# A nanobody interface with a Halobacillus HPr domain-containing protein

The surface covered by this nanobody is built mainly from strands of an HPr domain-containing protein from Halobacillus. It combines a hydrophobic patch, an exposed C-terminal strand and several charged side chains.

Target: MNQLSSYQITLNRPLKTNQIMKVYKTISKNGCDLYLHQNQLIADAGHLPKLLSFFLFMNKEESFVMIIDGECVDDVYDEIKGEWQDHIAESTCRRKYNEDMVENETSILV

Starting nanobody: QVQLQESGGGLVQPGGSLRLSCAASGTLVSSSSMGWYRQAPGKERELVASILSKGLLLYAESVEGRFTISRDNVKNTLYLQMNSLKPEDTAMYYCRDYDTDSWGQGTQVTVSS

This is the structural model for those sequences.
């Protein structure tokens, strides 16, 4: 079942390179797409240089949005949250969509 | 080389509508992640709407329900349909291709009270 969820995340300290790399490996393993958004930055996490650049250039004092699209979105989210551990100050699910809604032109507020 | 050229801006009254176009060359709009940004005087450039390569649409909260991003693969053109325009929508609007990080030169939208 394809799902679509977005999460608003605030970090209390920067992610380490291996924590960022875990995102790339997790979505590759699970066949999900993951996108990151903050202000004018948008990154497709399946593109490793863009993923690394997002976390390099993001404003670390503000929240960012993480969007996960595909199968087992909850499993991907839980795996990433577990890797990031106490680097996360807050993470809130903004919206969830089921497969029927995702198959149409689904839009996400950012 | 990717080239992007915006058009369709202009002067419009509050509540009016405009459709912006971004003609692309050097890339296929159908398979690119692209978006619209705007910059008002004295403000930073901000995201308005994006269409990601797999079809996911993103909108800023400030334009939800009023703006629609779309593409025409035959014309290789990205569009922004802007309805119910407000004075705060006044800005220079830019098209961006995320894959190459290319920008157009912009088209001015002015919503006068």
């Amino acid at each position: 079942m394809n799902q679509l969820s977005s999460y608003q995340i605030t970090l209390n300290r920067p992610l380490k390179t291996n924590q960022i790399m875990k995102v790339y490996k997790t979505i590759s393993k699970n066949g999900c797409d993951l996108y990151l958004h903050q202000n004018q930055l948008i990154a497709d996490a399946g593109h490793l240089p863009k993923l690394l650049s997002f976390f390099l250039f993001m404003n670390k004092e503000e929240s960012f949005v993480m969007i996960i699209d595909g199968e087992c979105v909850d499993d991907v989210y839980d795996e990433i949250k577990g890797e990031w551990q106490d680097h996360i100050a807050e993470s809130t699910c903004r919206r969830k969509y089921n497969e029927d809604m995702v198959e149409n032109e689904t839009s996400i507020l950012v | 080389q990717v080239q992007l050229q915006e058009s369709g801006g202009g002067l419009v009254q509050p509540g009016g509508s405009l459709r912006l176009s971004c003609a692309a060359s050097g890339t296929l709009v159908s398979s690119s992640s692209m978006g619209w940004y705007r910059q008002a005087p004295g403000k930073e450039r901000e995201l308005v709407a994006s269409i990601l390569s797999k079809g996911l649409l993103l909108y800023a909260e400030s334009v939800e329900g009023r703006f629609t991003i779309s593409r025409d693969n035959v014309k290789n053109t990205l569009y922004l349909q802007m309805n119910s325009l407000k004075p705060e929508d006044t800005a220079m609007y830019y098209c961006r291709d995320y894959d190459t990080d290319s920008w157009g030169q912009g088209t001015q939208v002015t919503v006068s009270s």

Numbering is sequential along each chain and follows no antibody scheme. The effects of substitutions are inferred from predicted complexes, so structures and outcomes alike are computed rather than measured.

Binder CDR2 pairs with the target strand through backbone hydrogen bonds from Leu57 and Tyr59, while Leu52, Leu56 and Leu58 cover the patch. Binder CDR3 reaches target Gln40, Ile42 and Lys50. Each mutant is made from, and compared with, the best design so far.

## CDR2 and its flanking contacts

When Leu58Ile is introduced into the starting design, predicted binding is essentially unchanged. Leucine at this CDR2 position touches target Ile67, Ile108 and Val110, whereas isoleucine touches only Val110. The smaller footprint has no evident cost, but leucine stays.

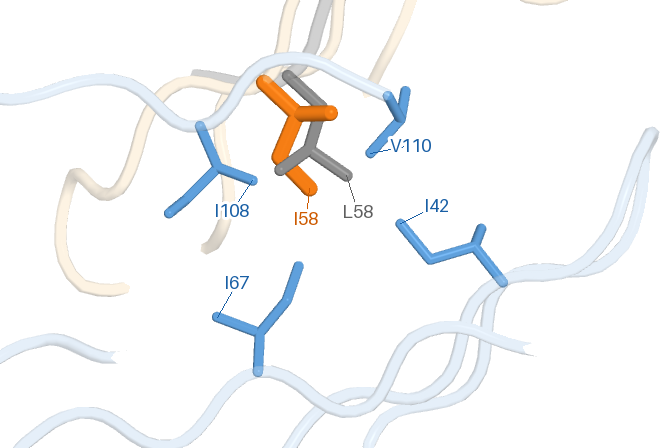
Leu58Ile beside target Ile42, Ile67, Ile108 and Val110, with the old side chain gray, the new one orange and target residues blue. Only one of the repeated predictions is pictured each time, with dashes for its possible hydrogen bonds; the text counts only contacts that most of the models share.

The Leu58Ser/Tyr59Phe mutant is predicted to engage the target far less strongly, and has no reliable pose. Serine removes most of a hydrophobic side chain, while phenylalanine removes only a hydroxyl next to target Ser107. Serine is the likelier cause, although the pair does not establish this.

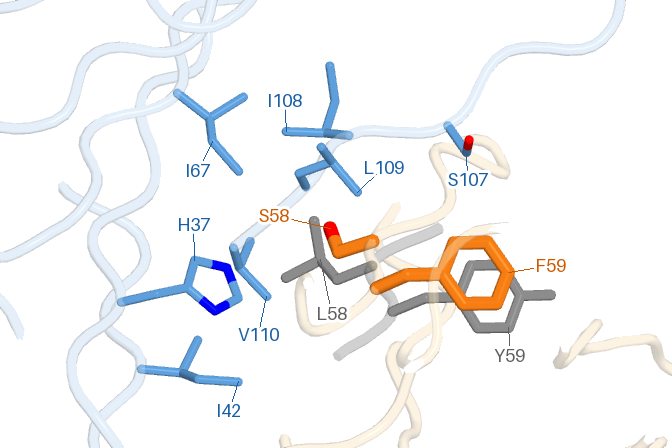
Leu58Ser/Tyr59Phe with target Ile42, Ile67 and Ser107 to Val110.

Grafting Lys54Leu/Tyr98His onto the binder loosens its modelled grip, again leaving the pose uncertain. Leucine cannot form the salt bridge from CDR2 Lys54 to target Asp33, and histidine puts a smaller, more polar ring where CDR3 Tyr98 meets target Ile42. Either could contribute.

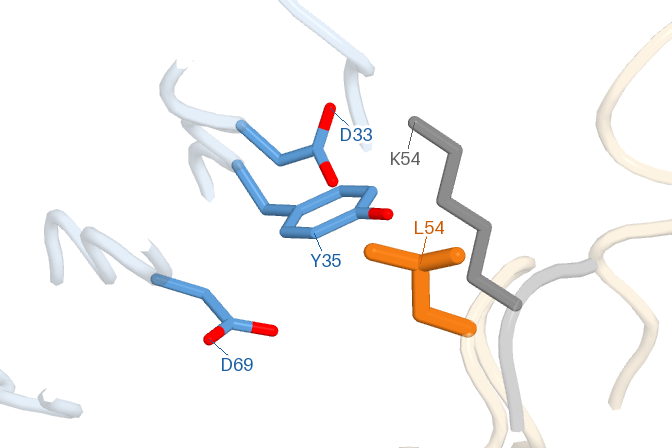
Lys54Leu with target Asp33, Tyr35 and Asp69.

Modelling of Leu52Met places it above the starting design. Leucine at this CDR2 position contacts target Tyr35, and methionine reaches Ile42 as well. Its longer, flexible chain probably fits the patch better. This mutant becomes the best design so far.

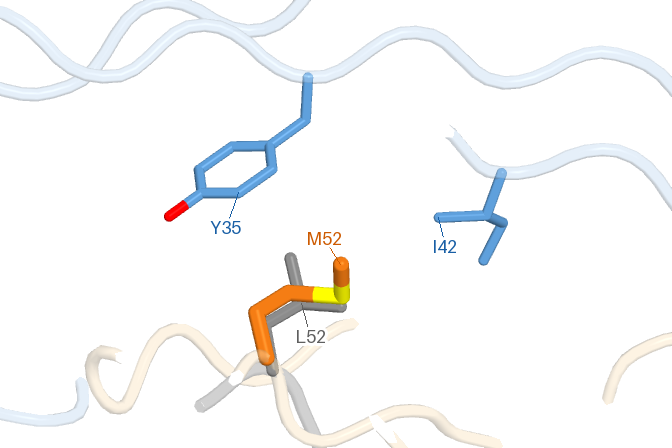
Leu52Met with target Tyr35 and Ile42.

Introduced together, Met52Trp/Tyr59Ile are a predicted setback for binding. Tryptophan extends to target Ala43 and Asp44, and isoleucine adds target Leu109 while preserving its backbone bonds. However, framework Tyr37 loses target Gln40, and binder Leu57 loses its bond to target Thr106. The bulky indole may shift the binder, but its effect is not isolated.

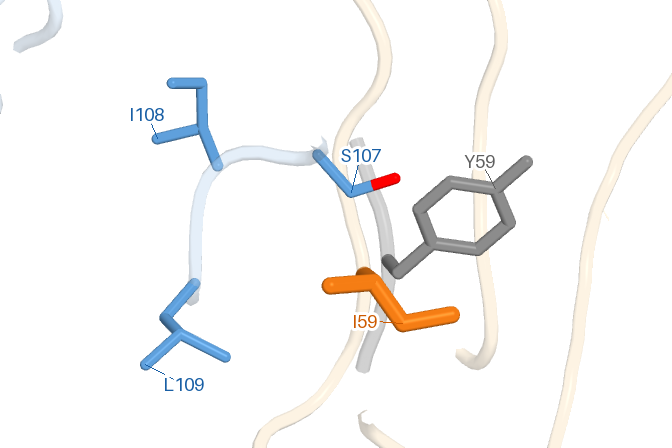
Tyr59Ile with target Ser107, Ile108 and Leu109.

When Leu56Phe/Tyr59Arg is introduced, predicted binding is greatly weakened. In CDR2, Leu56 lies against target Leu4 and Tyr35; phenylalanine trades Leu4 for Ile67 and Ile108. Arginine retains the strand pairing and hydrogen-bonds to target Ser107. These contacts alone do not explain the loss.

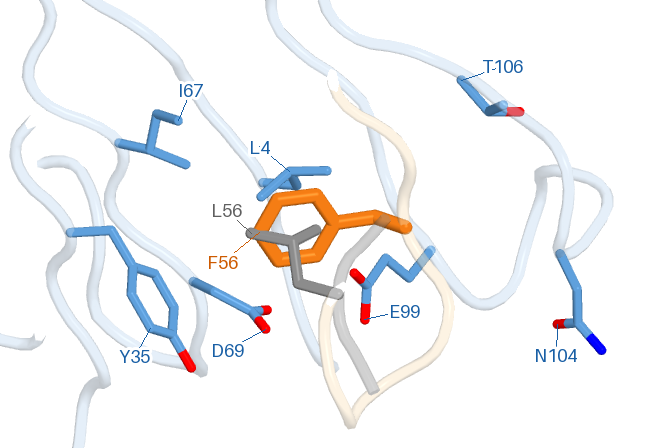
Leu56Phe with nearby target residues, including Leu4, Tyr35 and Ile67.

## CDR1 at the periphery

The Ser31Leu mutant is predicted to engage the target about as strongly as the best design so far. Neither side chain makes a persistent target contact from this CDR1 position, so the added hydrophobic surface apparently has no partner. Serine stays.

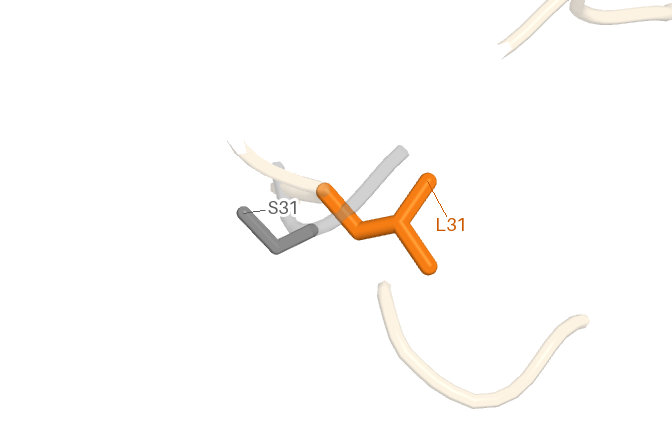
Ser31Leu, with no target residue near enough to be drawn.

## The CDR2 turn and paired strand

Grafting Leu56Tyr/Leu58Met onto the best design so far sharply loosens its predicted grip. The leucines contact target Leu4, Tyr35 and Val110, but their replacements cannot be placed with confidence. A polar ring and a longer chain may fit this patch poorly, individually or together.

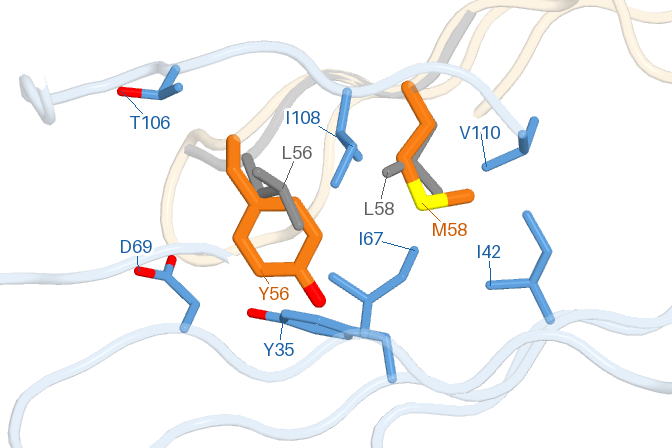
Leu56Tyr/Leu58Met laid onto the earlier design's pose, with target residues including Tyr35, Ile67 and Val110.

Modelling of Tyr59Asn puts it level with the best design so far. Like tyrosine, asparagine contacts target Ser107 and bonds through its backbone to Ile108 and Val110, although binder Leu57 loses its bond to target Thr106. Position 59 seems to work mainly through its backbone. Tyrosine is retained.

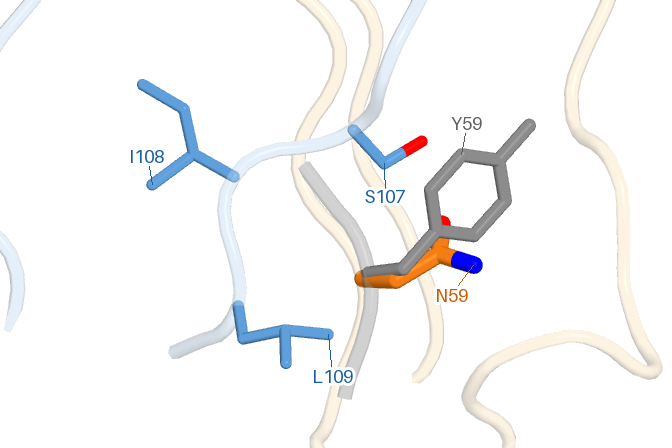
Tyr59Asn with target Ser107, Ile108 and Leu109.

Introduced into CDR2, Ser50Ala/Leu56Gln is a large predicted setback. Serine only grazes target Ile42, and alanine has no lasting contact. Glutamine gives up target Leu4, touches Ile108 and hydrogen-bonds to Asp33 and Tyr35, while binder Met52 and Leu57 lose contacts. The new bonds may not repay the cost of burying an amide, though alanine could also contribute.

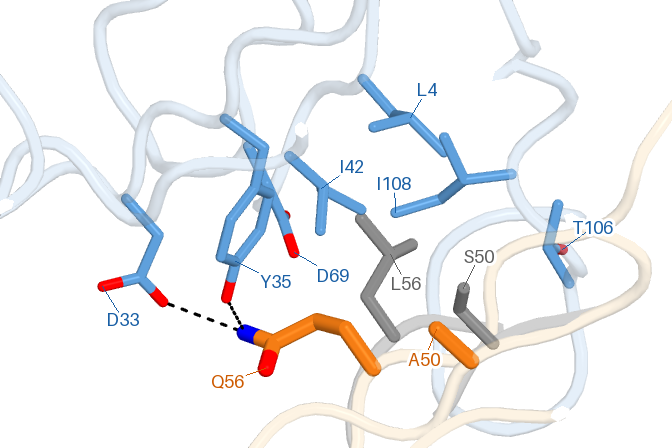
Ser50Ala/Leu56Gln with target residues including Leu4, Asp33, Tyr35 and Ile42.

When Gly55Phe is introduced, predicted binding falls steeply. Glycine only brushes target Glu105, whereas phenylalanine contacts Asn104 and forms a backbone bond to Thr106. Meanwhile, binder Lys54 loses its salt bridge to target Asp33. Glycine permits backbone angles unfavorable to other residues, so replacing it probably reshapes the turn.

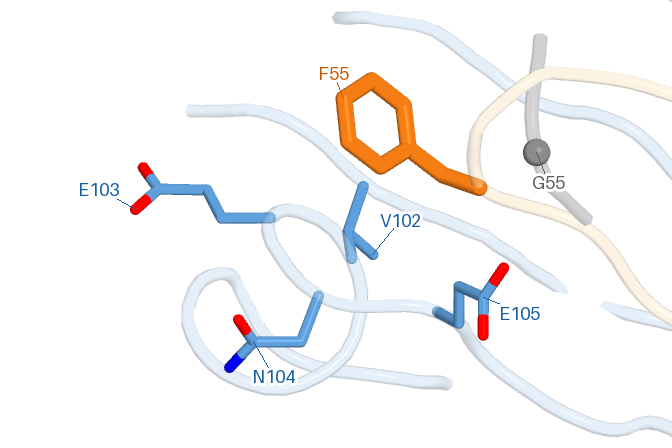
Gly55Phe with target Val102 to Glu105, the old binder laid onto the new pose.

The Gly55Ile/Leu58Phe mutant is predicted to engage the target far less strongly. Phenylalanine spreads beyond target Val110 to Tyr35, Ile42, Ile67 and Ile108, and isoleucine gains the backbone bond to Thr106. Yet the Lys54 salt bridge disappears again, and binder Leu56 leaves target Leu4. This fits a need for glycine and leaves the effect of Phe58 unresolved.

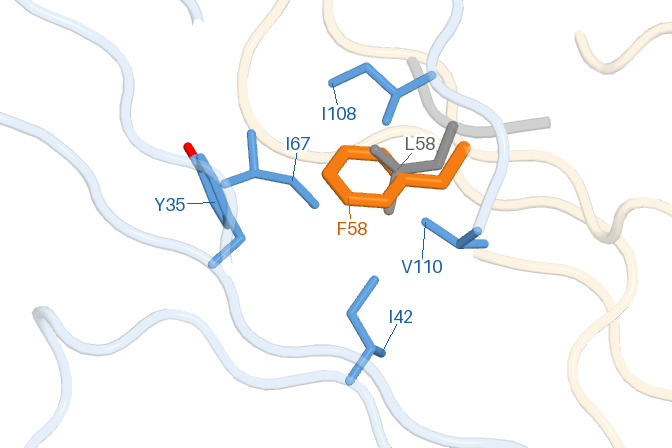
Leu58Phe with target Tyr35, Ile42, Ile67, Ile108 and Val110.

## CDR2 and CDR3 across the patch

Grafting Leu56Pro/Tyr98Phe onto the best design so far greatly loosens its modelled grip. Proline keeps target Leu4 and Tyr35 and adds Ile108, while phenylalanine preserves the contacts with target Ile42 and Lys50. Binder Lys54 packs less closely against target Asp33. Proline may strain the turn, but the substitutions are not separated.

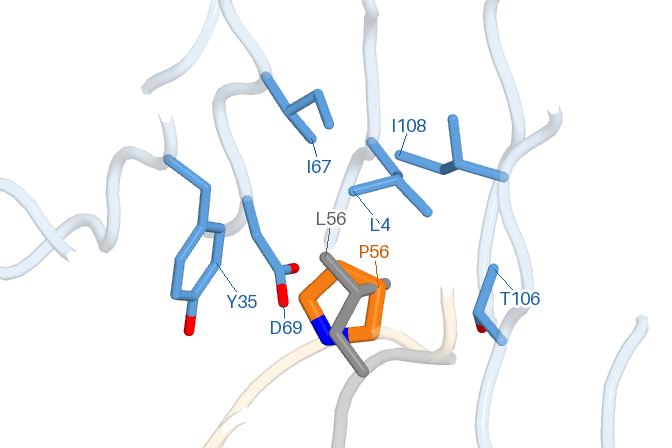
Leu56Pro with target residues including Leu4, Tyr35 and Ile108.

Modelling of Tyr59Arg alone places it level with the best design so far, and it is not kept. Arginine preserves the contact with target Ser107 and both backbone bonds, though binder Leu57 loses its bond to target Thr106. This tolerance implicates Phe56 in the earlier Leu56Phe/Tyr59Arg loss.

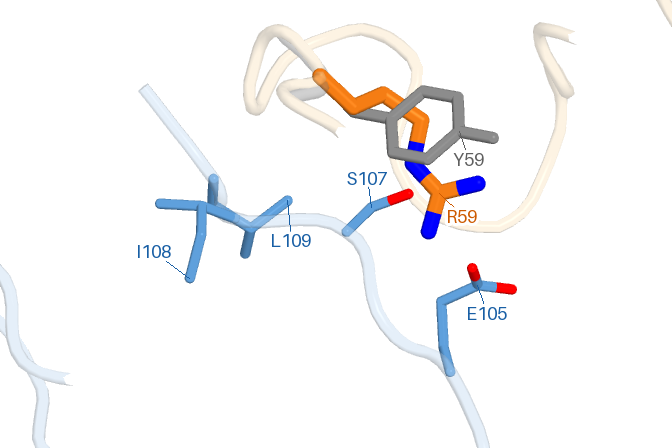
Tyr59Arg with target Glu105, Ser107, Ile108 and Leu109.

Introduced into CDR3, Tyr98Arg is a large setback for predicted binding. Arginine retains the contact with target Ile42 and the backbone bond to Lys50, but framework Tyr37 loses its hydrogen bond to target Gln40. A positive charge plausibly sits badly between a hydrophobic residue and a lysine.

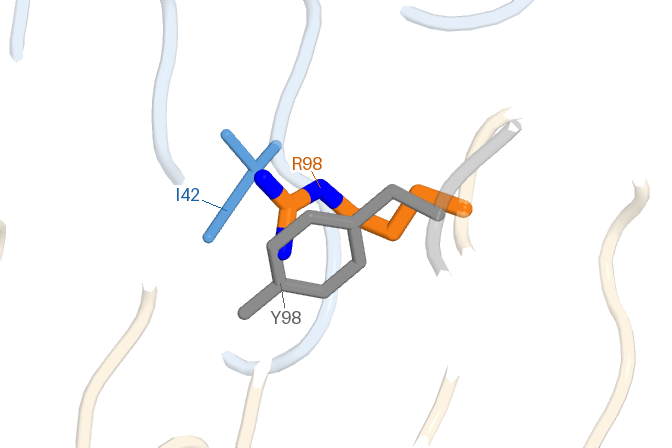
Tyr98Arg with target Ile42.

When Leu57Lys/Tyr98Leu is introduced, predicted binding improves. Lysine keeps the backbone bonds to target Thr106 and Ile108 and the contact with Ser107, while leucine keeps target Ile42 and Lys50. Binder Asp101 gains a salt bridge to target Lys50. The smaller leucine may make room for this bridge, and lysine may suit the nearby target Glu105, but neither can be credited alone. Both are carried forward.

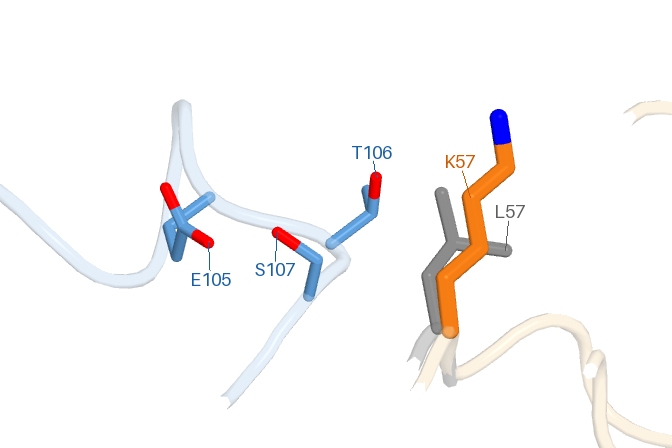
Leu57Lys with target Glu105, Thr106 and Ser107.

The Leu58Ile mutant of this new background is predicted to engage the target more strongly, and is kept. Leucine here touches only target Val110, whereas isoleucine also reaches Ile42 and Ile67. The same substitution is neutral in the starting design, suggesting that its fit depends on the surrounding residues.

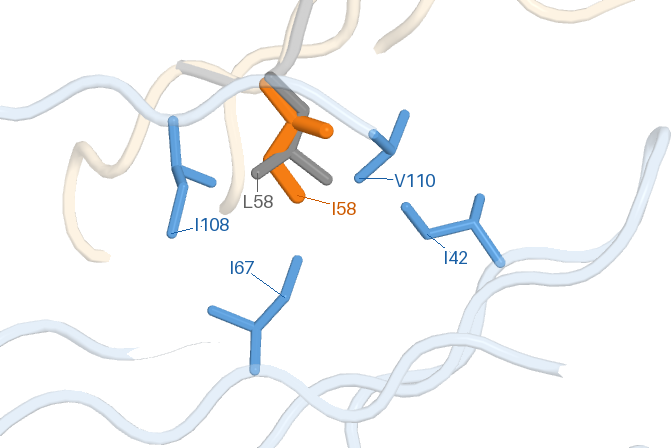
Leu58Ile with target Ile42, Ile67, Ile108 and Val110.

## The assembled interface

The best design overall carries Leu52Met/Leu57Lys/Leu58Ile/Tyr98Leu. Its interface is modelled with confidence, and its predicted binding is far better than that of the starting nanobody.

Final nanobody: QVQLQESGGGLVQPGGSLRLSCAASGTLVSSSSMGWYRQAPGKERELVASIMSKGLKIYAESVEGRFTISRDNVKNTLYLQMNSLKPEDTAMYYCRDLDTDSWGQGTQVTVSS

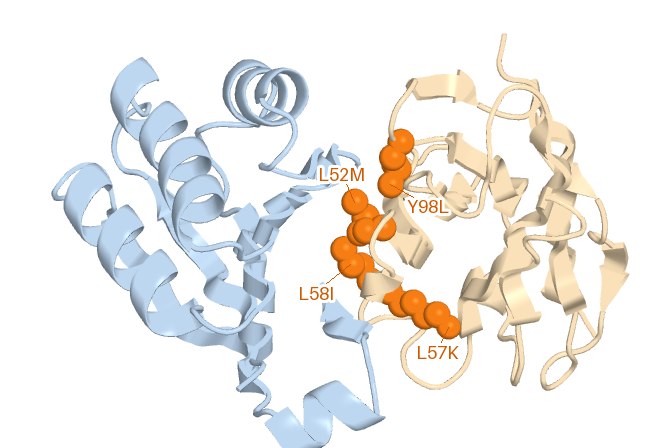
The final complex, with the target pale blue, the binder pale orange and side chains that differ from the start as orange spheres.

The predictions favor a binder that pairs its backbone with target Thr106, Ile108 and Val110 and covers the adjacent patch with medium-sized, nonaromatic hydrophobic side chains. These are Met52 against target Tyr35, Leu56 against Leu4 and Tyr35, Ile58 against Ile42, Ile67 and Val110, and Leu98 against Ile42. Binder positions 57 and 59 supply the strand pairing and accept polar side chains.

Around this core, the favored design makes salt bridges from binder Lys54, Glu61 and Asp101 to target Asp33, Arg94 and Lys50, respectively, and retains the bond from framework Tyr37 to target Gln40.

The predictions argue against replacing binder Gly55 with a bulky residue or placing arginine at position 98. Aromatic, polar or proline replacements for Leu56 also look unfavorable, though all appear only in double mutants. Extra contacts are a poor guide on this target, particularly when they come at the expense of those with Asp33 or Gln40.